# Fitting a minibinder to an anti-sigma factor antagonist

How does a small protein hold on to a surface that is part oil and part water? That was the problem posed by this site on an anti-sigma factor antagonist from Micromonosporaceae. Its largely helical face mixed leucines and valines, which favor burial, with serines and an asparagine, which need hydrogen-bond partners if water is displaced.

Every structure and effect described here came from computer prediction, and none was confirmed by experiment.

The target sequence: MTDGRWEMSPDLESTAAELSLTVVRDGAEVRVAADGEVDMSTADSLRDCLDELLDQKPEKVVVDLAGVTFLDSSGIATLVRAYNRAINQGAGLNVVNCQANVRRVLELTGLLAVMTEGT

The starting binder, 73 residues long: PPPGYTFEEVLELLREKAKEYGGPYEEFVKLVEENPPKNEAQLELYLIPADLPGGDALTMRAVKHAIAKLKAQ

Predicted complex (target, then binder):
């Protein structure tokens, strides 16, 4: 691991990714606010949350990434899967409030425009 | 902190996608073979198309985008 935390200083800072999710419903729209890191160890939690929300047949899902400090390929794949599922059931999915590093990854992969507005 | 993939693992994932979906993935594999990643961030950008679901328009958009960026560098 390259985060500067070694086995000699295991204090409160986690060496494993953590992710917390908060869901708010507003009529036909659901918003999930993610806080933490989305990687291989946490992406399933996000996927399961999004699947549960989409099972409820909302008109729109908004994924609020304001608290997301890290998003890797597994996180991006999770978002793409949820986006496809939303579109296939006649709903929408957008991401909002990306931090600079996350916004850059989405931009470099060509996904930012699709996921932030769809236009 | 990100979990690590090796370049060889990423390339094998891309080759499997190319076998399954053809088209842009085949071109991307060739470009990636010719442009080994210079750092972990670039390896991650190669991993993203490898890890996507495949077979859908958004995935193909991302693969084509990655191709265009490699050709422009």
């Amino acid at each position: 691991m390259t985060d500067g935390r070694w086995e000699m200083s295991p204090d409160l800072e986690s060496t494993a990714a953590e992710l917390s999710l908060t869901v708010v419903r507003d009529g036909a729209e659901v918003r999930v606010a993610a806080d933490g890191e989305v990687d291989m160890s946490t992406a399933d939690s996000l996927r399961d949350c999004l699947d549960e929300l989409l099972d409820q047949k909302p008109e729109k899902v908004v994924v609020d990434l304001a608290g997301v400090t890290f998003l890797d390929s597994s996180g991006i794949a999770t978002l793409v899967r949820a986006y496809n599922r939303a579109i296939n059931q006649g709903a929408g999915l957008n991401v909002v409030n990306c931090q600079a590093n996350v916004r850059r990854v989405l931009e470099l992969t060509g996904l930012l425009a699709v996921m932030t507005e769809g236009t | 902190p990100p979990p690590g993939y090796t370049f060889e693992e990423v390339l094998e994932l891309l080759r499997e996608k190319a076998k399954e979906y053809g088209g842009p993935y085949e071109e991307f594999v060739k470009l990636v073979e010719e442009n080994p990643p210079k750092n972990e961030a670039q390896l991650e950008l190669y991993l993203i198309p490898a890890d996507l679901p495949g077979g859908d328009a958004l995935t193909m958009r991302a693969v084509k985008h990655a191709i265009a960026k490699l050709k422009a560098q």

The binder met the target mainly through its third and fourth helices and the loop between them. Each candidate was made from the current lead, initially this starting design, and compared with it. All replacements were in the binder.

## Candidate 1: position 47

We began with tyrosine in place of Leu47, a third-helix residue that rested against the target's Ser73. The predicted effect was negative. No reliable binding pose emerged, so one can only suspect that the large phenol ring was hard to accommodate. The starting design stayed the lead.

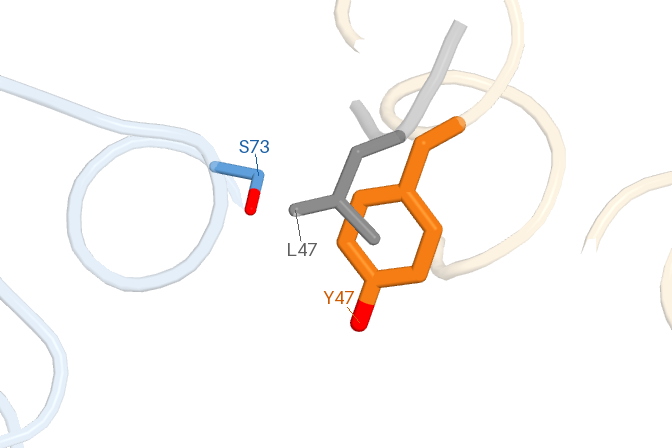
Tyrosine in place of Leu47 beside the target's Ser73, with the old side chain gray, the new one orange and target residues blue. Dashes in these pictures mark polar contacts in a single prediction; the description keeps to bonds found in a majority of the models.

## Candidate 2: positions 45 and 58

Next came phenylalanine in place of both Leu45 and Leu58. The former, in the third helix, touched the target's Leu108; the latter, in the fourth, sat among the target's Val80, Tyr83, Leu111 and Val114. The pair was predicted to destabilize the complex severely, and the binder's placement became uncertain. Rigid rings may have fitted poorly where branched chains had been, though either could have been responsible.

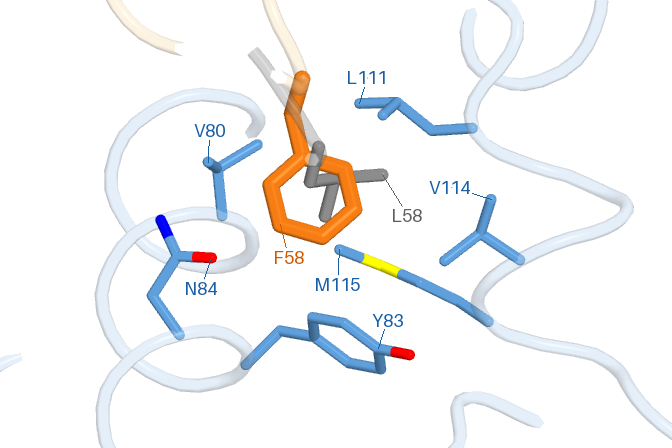
Phenylalanine in place of Leu58, with target residues including Val80, Tyr83, Leu111 and Val114.

## Candidate 3: positions 2 and 5

In the N-terminal loop, we had tyrosine in place of Pro2, which lacked a steady contact, and valine in place of Tyr5, which grazed the target's Met40. The modelled interface was essentially unchanged, and the lead stood. Tyr2 reached the target's Asp72 and Ser73, hydrogen-bonding to the latter's backbone. However, the binder's Glu44 lost its own bond to that backbone and Val5 made no lasting contact, so gains and losses may have cancelled.

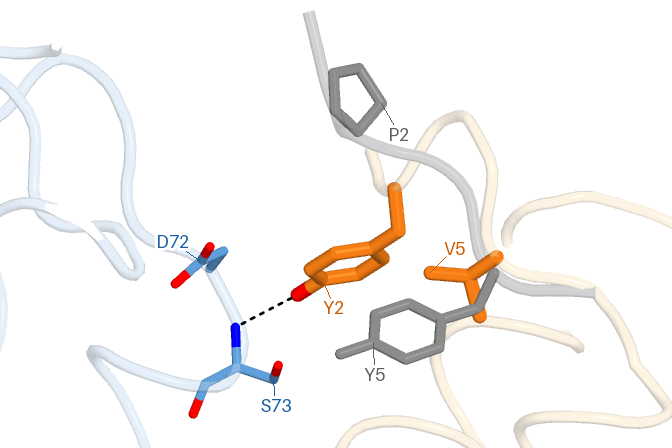
Tyrosine in place of Pro2 and valine in place of Tyr5, with the target's Asp72 and Ser73 and the old binder laid onto the new pose.

## Candidate 4: positions 3 and 44

This candidate carried lysine in place of Pro3, which lay against the target's Met40, and arginine in place of Glu44, the third-helix residue bonded to the target's Ser73 backbone. It was expected to be a weaker binder. Arg44 found the target's Leu71 backbone and Val105, but Lys3 held nothing, and contacts with the target's Arg81 and Leu108 disappeared. The new interactions apparently did not repay those losses.

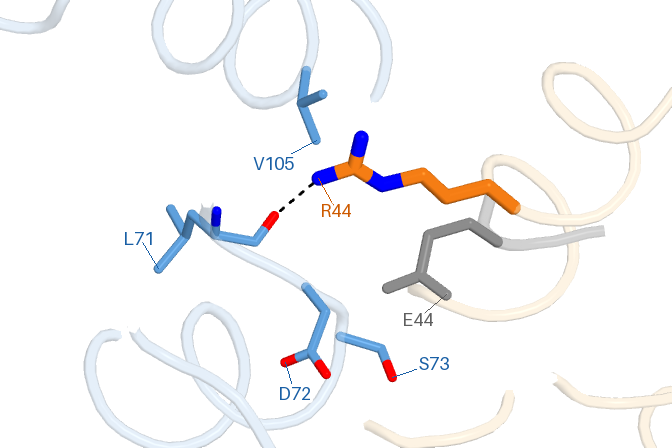
Arginine in place of Glu44, with the target's Leu71, Asp72, Ser73 and Val105.

## Candidate 5: position 62

Here we had glycine in place of Ala62, a fourth-helix residue that only brushed the target's Thr109 and Leu111. The modelled interface deteriorated sharply, leaving no dependable pose. Glycine both removes a methyl group and makes a helix more flexible, so the cost may have come from packing, helix stability or both.

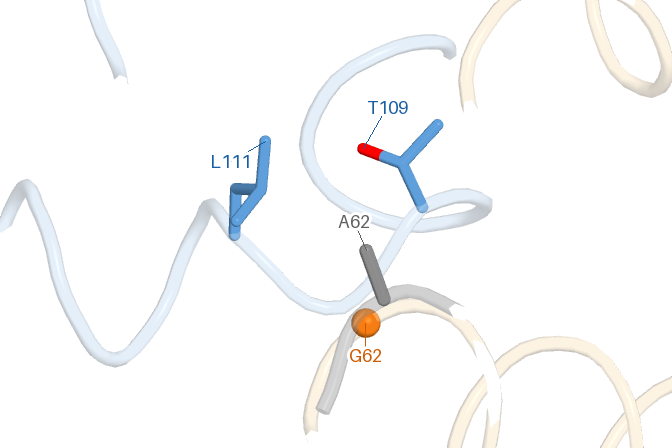
Glycine in place of Ala62, with the target's Thr109 and Leu111.

## Candidate 6: positions 47 and 60

This time it was histidine in place of Leu47, against the target's Ser73, and aspartate in place of Met60, a fourth-helix residue with no steady target contact. The predicted effect was positive, and both entered the current lead.

His47 only skimmed Ser73 and Asp60 stayed clear of the target. Meanwhile the binder's Glu44 lost its backbone bond, and its Leu52 left the target's Val80. These contacts did not explain the gain, and neither replacement could be credited alone.

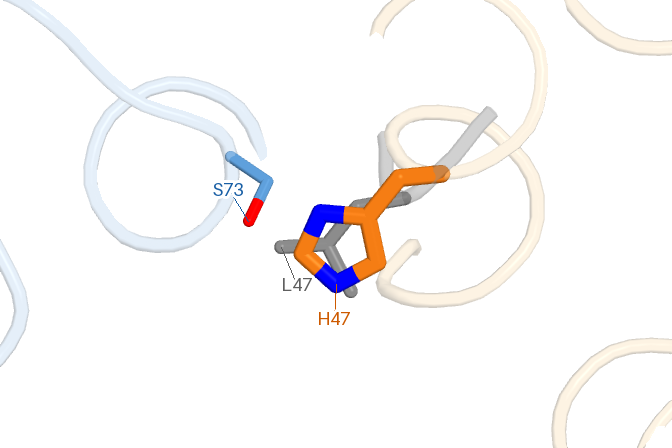
Histidine in place of Leu47, with the target's Ser73.

## Candidate 7: position 45

Then came isoleucine in place of Leu45, which leaned on the target's Leu108. This was predicted to destabilize the complex. Ile45 still touched Leu108, so the contacts offered no clear reason. Isoleucine branches closer to the backbone, which may have suited this helix less well.

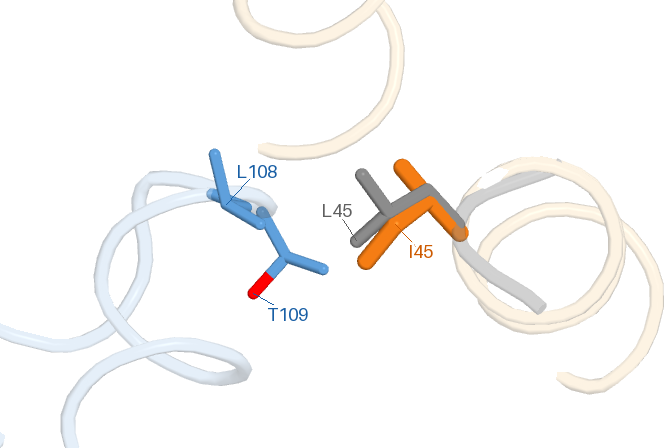
Isoleucine in place of Leu45, with the target's Leu108 and Thr109 and the old binder laid onto the new pose.

## Candidate 8: position 49

We moved to leucine in place of Pro49, which sat in the third helix without a steady target contact. The modelled interface improved greatly, and this became the current lead.

Leu49 made no steady contact either, but the binder's Glu44 gained a salt bridge with the target's Arg104, and its Leu45 now reached the target's Thr109. Proline lacks the backbone hydrogen that helices use for bonding. Leucine plausibly let the helix settle and present its other side chains better.

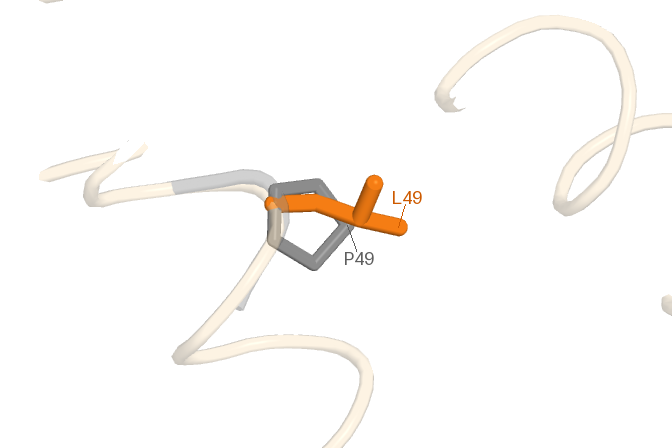
Leucine in place of Pro49, with no target residue close enough to be drawn.

## Candidate 9: position 69

In the fourth helix we had glutamine in place of Lys69, by then only lightly touching the target's Leu108. The predicted effect was neutral, and lysine stayed. Gln69 had no persistent partner, and the binder's Ile48 slipped off the target's Thr109. Neither contact seemed to contribute much.

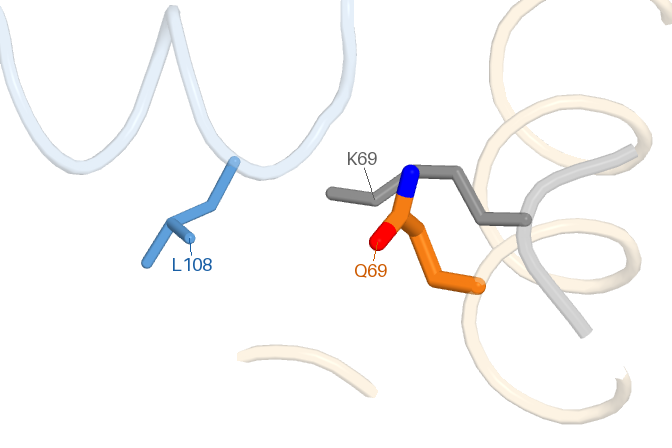
Glutamine in place of Lys69, with the target's Leu108.

## Candidate 10: position 61

The next replacement was tryptophan in place of Arg61, which lay along the target's Val114 from the fourth helix. A weaker binder was expected. The indole spread over the target's Gly110, Leu111 and Val114, and the binder's Glu44 met the target's Leu108. Yet the binder's Ala62 and His65 lost the target's Leu111 and Thr109, respectively. The bulky ring may have won its contacts by displacing its neighbors.

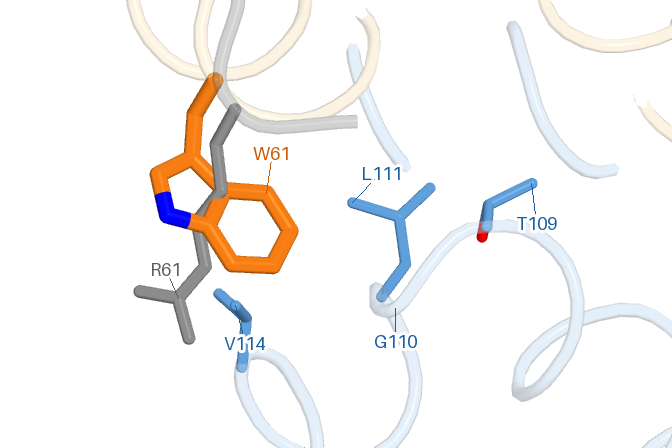
Tryptophan in place of Arg61, with the target's Thr109, Gly110, Leu111 and Val114.

## Candidate 11: position 58

Now consider serine in place of Leu58, surrounded by the target's Val80, Tyr83, Leu111 and Val114. The predicted effect was strongly negative, and no convincing pose remained. Because this replacement came alone, it pointed directly to Leu58's importance. A small, polar serine probably left the hydrophobic pocket unfilled.

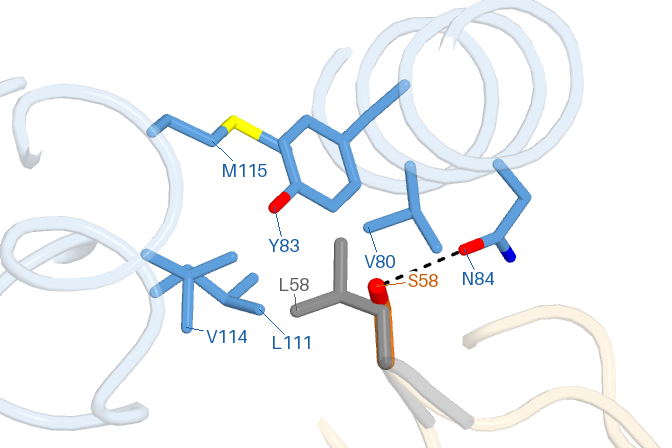
Serine in place of Leu58, with target residues including Val80, Tyr83, Leu111 and Val114.

## Candidate 12: positions 47 and 61

This candidate combined tyrosine in place of His47, which skimmed the target's Ser73, with glutamine in place of Arg61, on the target's Val114. The modelled interface deteriorated badly. Tyr47 settled against Ser73, but Gln61 only grazed the target's Gly110 and Val114. The salt bridge to the target's Arg104 vanished, as did the binder's Ile48 contact with the target's Thr109. Tyrosine had also fared poorly here alone, although the shorter reach of glutamine could have added to the damage.

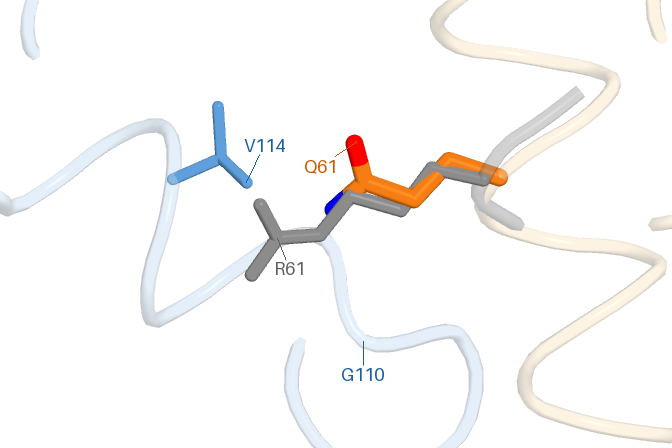
Glutamine in place of Arg61, with the target's Gly110 and Val114.

## Candidate 13: positions 51 and 56

Here it was arginine in place of Asp51, in the third helix, and serine in place of Asp56, in the following loop. These aspartates touched and hydrogen-bonded to the target's Ser73 and Asn84, respectively. The pair was predicted to destabilize the complex greatly.

Arg51 bonded to the target's Ser73 and Ser74. Ser56 kept the Asn84 bond but lost the packing, and the binder's Ile48 left the target's Thr109. Hydrogen bonds survived, so the trouble may have been looser packing or the shift toward positive charge.

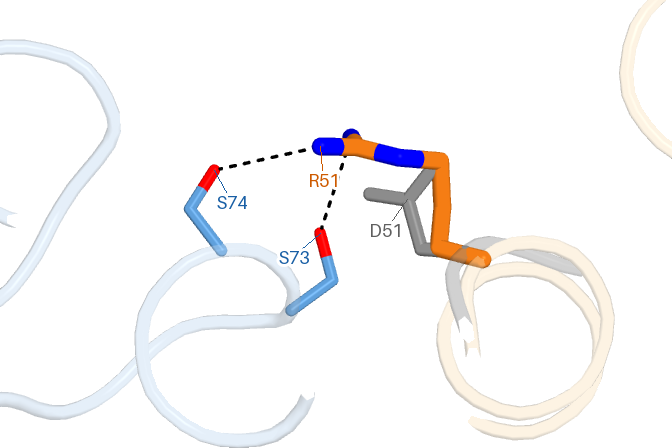
Arginine in place of Asp51, with the target's Ser73 and Ser74.

## Candidate 14: positions 51 and 56 again

A related candidate had lysine in place of Asp51 and again serine in place of Asp56, at the same contacts with the target's Ser73 and Asn84. The predicted effect was negative, though less so than with arginine.

Lys51 touched Ser73 without bonding, and Ser56 again kept only its hydrogen bond. The binder's His47 now bonded to Ser73, and its Leu52 reached the target's Ile76, perhaps softening the loss. Lysine was evidently the better tolerated of the two bases, but the cost of Ser56 remained unresolved.

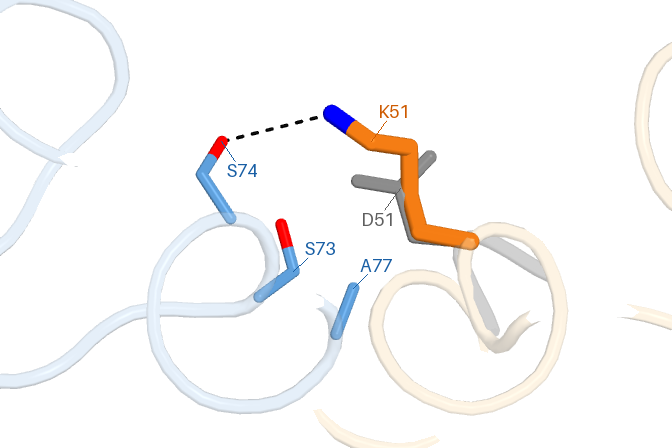
Lysine in place of Asp51, with the target's Ser73, Ser74 and Ala77.

## Candidate 15: positions 51 and 65

Then we had tyrosine in place of Asp51, bonded to the target's Ser73, and valine in place of His65, which covered the target's Thr109 and Gly110 from the fourth helix. The pair was predicted to stabilize the complex, and both joined the current lead.

Tyr51 lay across the target's Ser73 and Ser74, while the binder's His47 took over the Ser73 hydrogen bond. Val65 brushed the target's Leu108, Thr109 and Gly110, and the binder's Lys69 bonded to the Leu108 backbone. These gains apparently outweighed losing the Arg104 salt bridge and the Thr109 contacts of the binder's Leu45 and Ile48. Which replacement mattered more was unknown.

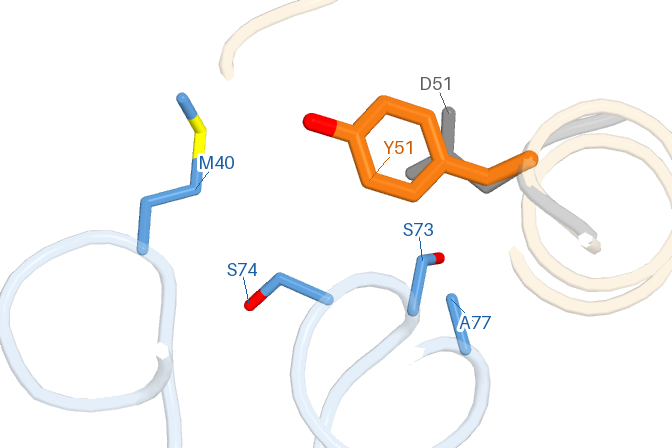
Tyrosine in place of Asp51, with the target's Met40, Ser73, Ser74 and Ala77.

## Candidate 16: positions 51 and 65 again

Next came phenylalanine in place of Tyr51, over the target's Ser73 and Ser74, and aspartate in place of Val65, close to the target's Leu108, Thr109 and Gly110. This was expected to be a weaker binder.

Phe51 kept both serines and added the target's Ala77, and the binder's Leu45 regained the target's Thr109. Asp65, however, held no contact, and the binder's Ala62 lost the target's Leu111. A charge beside this uncharged patch was a plausible culprit, though the missing tyrosine hydroxyl could also have mattered.

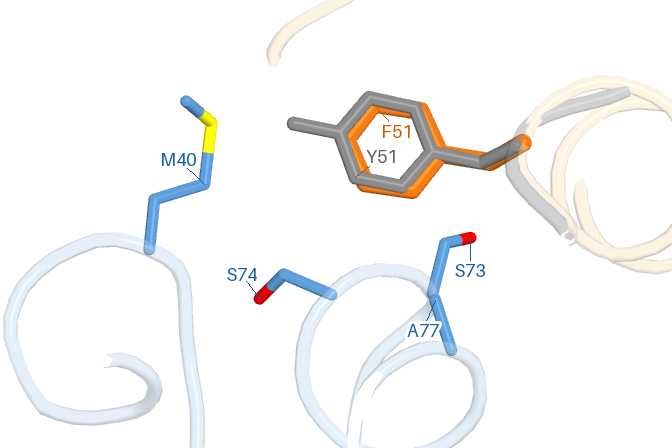
Phenylalanine in place of Tyr51, with the target's Met40, Ser73, Ser74 and Ala77.

## Candidate 17: positions 49 and 58

This candidate had histidine in place of Leu49, now just touching the target's Thr109, and methionine in place of Leu58, in the pocket of the target's Val80, Tyr83, Leu111 and Val114. The modelled interface deteriorated steeply.

His49 packed against Thr109 and bonded to its backbone, while Met58 kept the pocket contacts and reached the target's Met115. Elsewhere contacts shifted, with the binder's His47 losing its packing on the target's Ser73 and Lys69 losing its backbone bond. Partly burying a polar ring, or confining a flexible methionine, may have cost more than the new contacts returned.

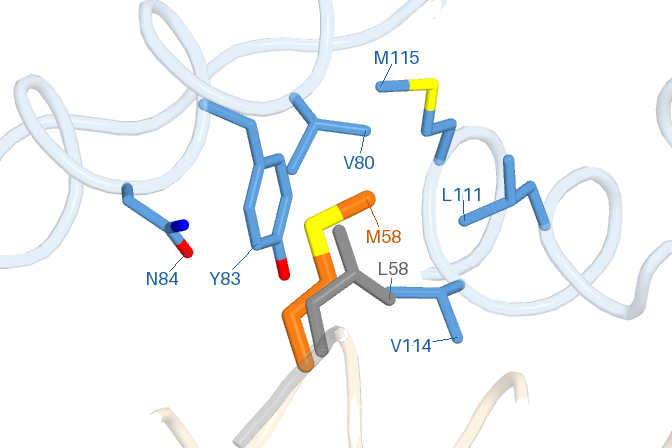
Methionine in place of Leu58, with target residues including Val80, Tyr83, Leu111, Val114 and Met115.

## Candidate 18: positions 51 and 52

Here we had histidine in place of Tyr51, on the target's Ser73 and Ser74, and lysine in place of Leu52, a loop residue against the target's Ile76 and Val80. The predicted effect was heavily negative, and the binder could not be placed with confidence. Putting a charge against those hydrophobic residues seemed the likelier cause, but the two replacements were not separated.

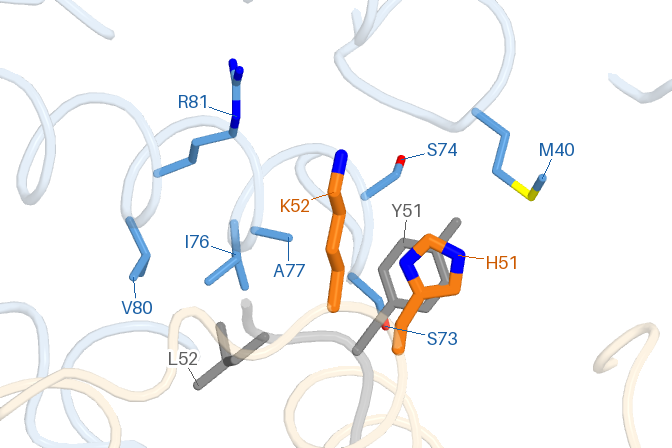
Histidine in place of Tyr51 and lysine in place of Leu52, laid onto the earlier design's pose, with target residues including Ser73, Ser74, Ile76 and Val80.

## What this target asked of a binder

The best design was candidate 15, which carried His47, Leu49, Tyr51, Asp60 and Val65. Its interface was modelled with confidence, and it was expected to be a much stronger binder than the starting design.

The final sequence: PPPGYTFEEVLELLREKAKEYGGPYEEFVKLVEENPPKNEAQLELYHILAYLPGGDALTDRAVKVAIAKLKAQ

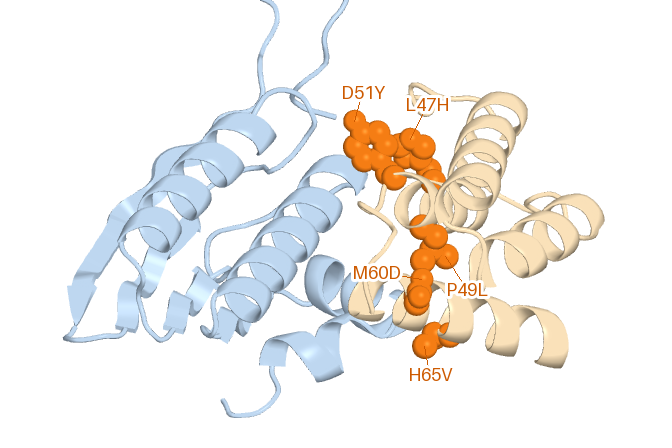
The whole final complex, with the target pale blue, the binder pale orange and side chains that differ from the start shown as orange spheres.

The predictions favored a hydrophobic center. The binder's Leu58 filled the pocket formed by the target's Val80, Tyr83, Leu111 and Val114, with Ala62 alongside on Leu111. The binder's Ile48, Leu52 and Pro53 covered the neighboring stretch, including the target's Ile76, Ala77 and Val80.

Around that center, the favored design used side chains able to pack, hydrogen-bond or both. His47 and aromatic Tyr51 met the target's serines, Asp56 met the target's Asn84, and the long Arg61 lay on the target's Val114. Leucine was preferred to isoleucine at binder position 45, and strongly preferred to proline at 49, probably for the helix's sake. Position 69 tolerated glutamine when tested.

Single replacements argued against serine at 58, glycine at 62, tyrosine at 47 and tryptophan at 61. Paired replacements cautioned, less firmly, against phenylalanine or methionine at 58, positive charge at 51 or 52, and aspartate at 65. Overall, the predictions favored well-formed helices and closely fitting side chains over simply adding contacts.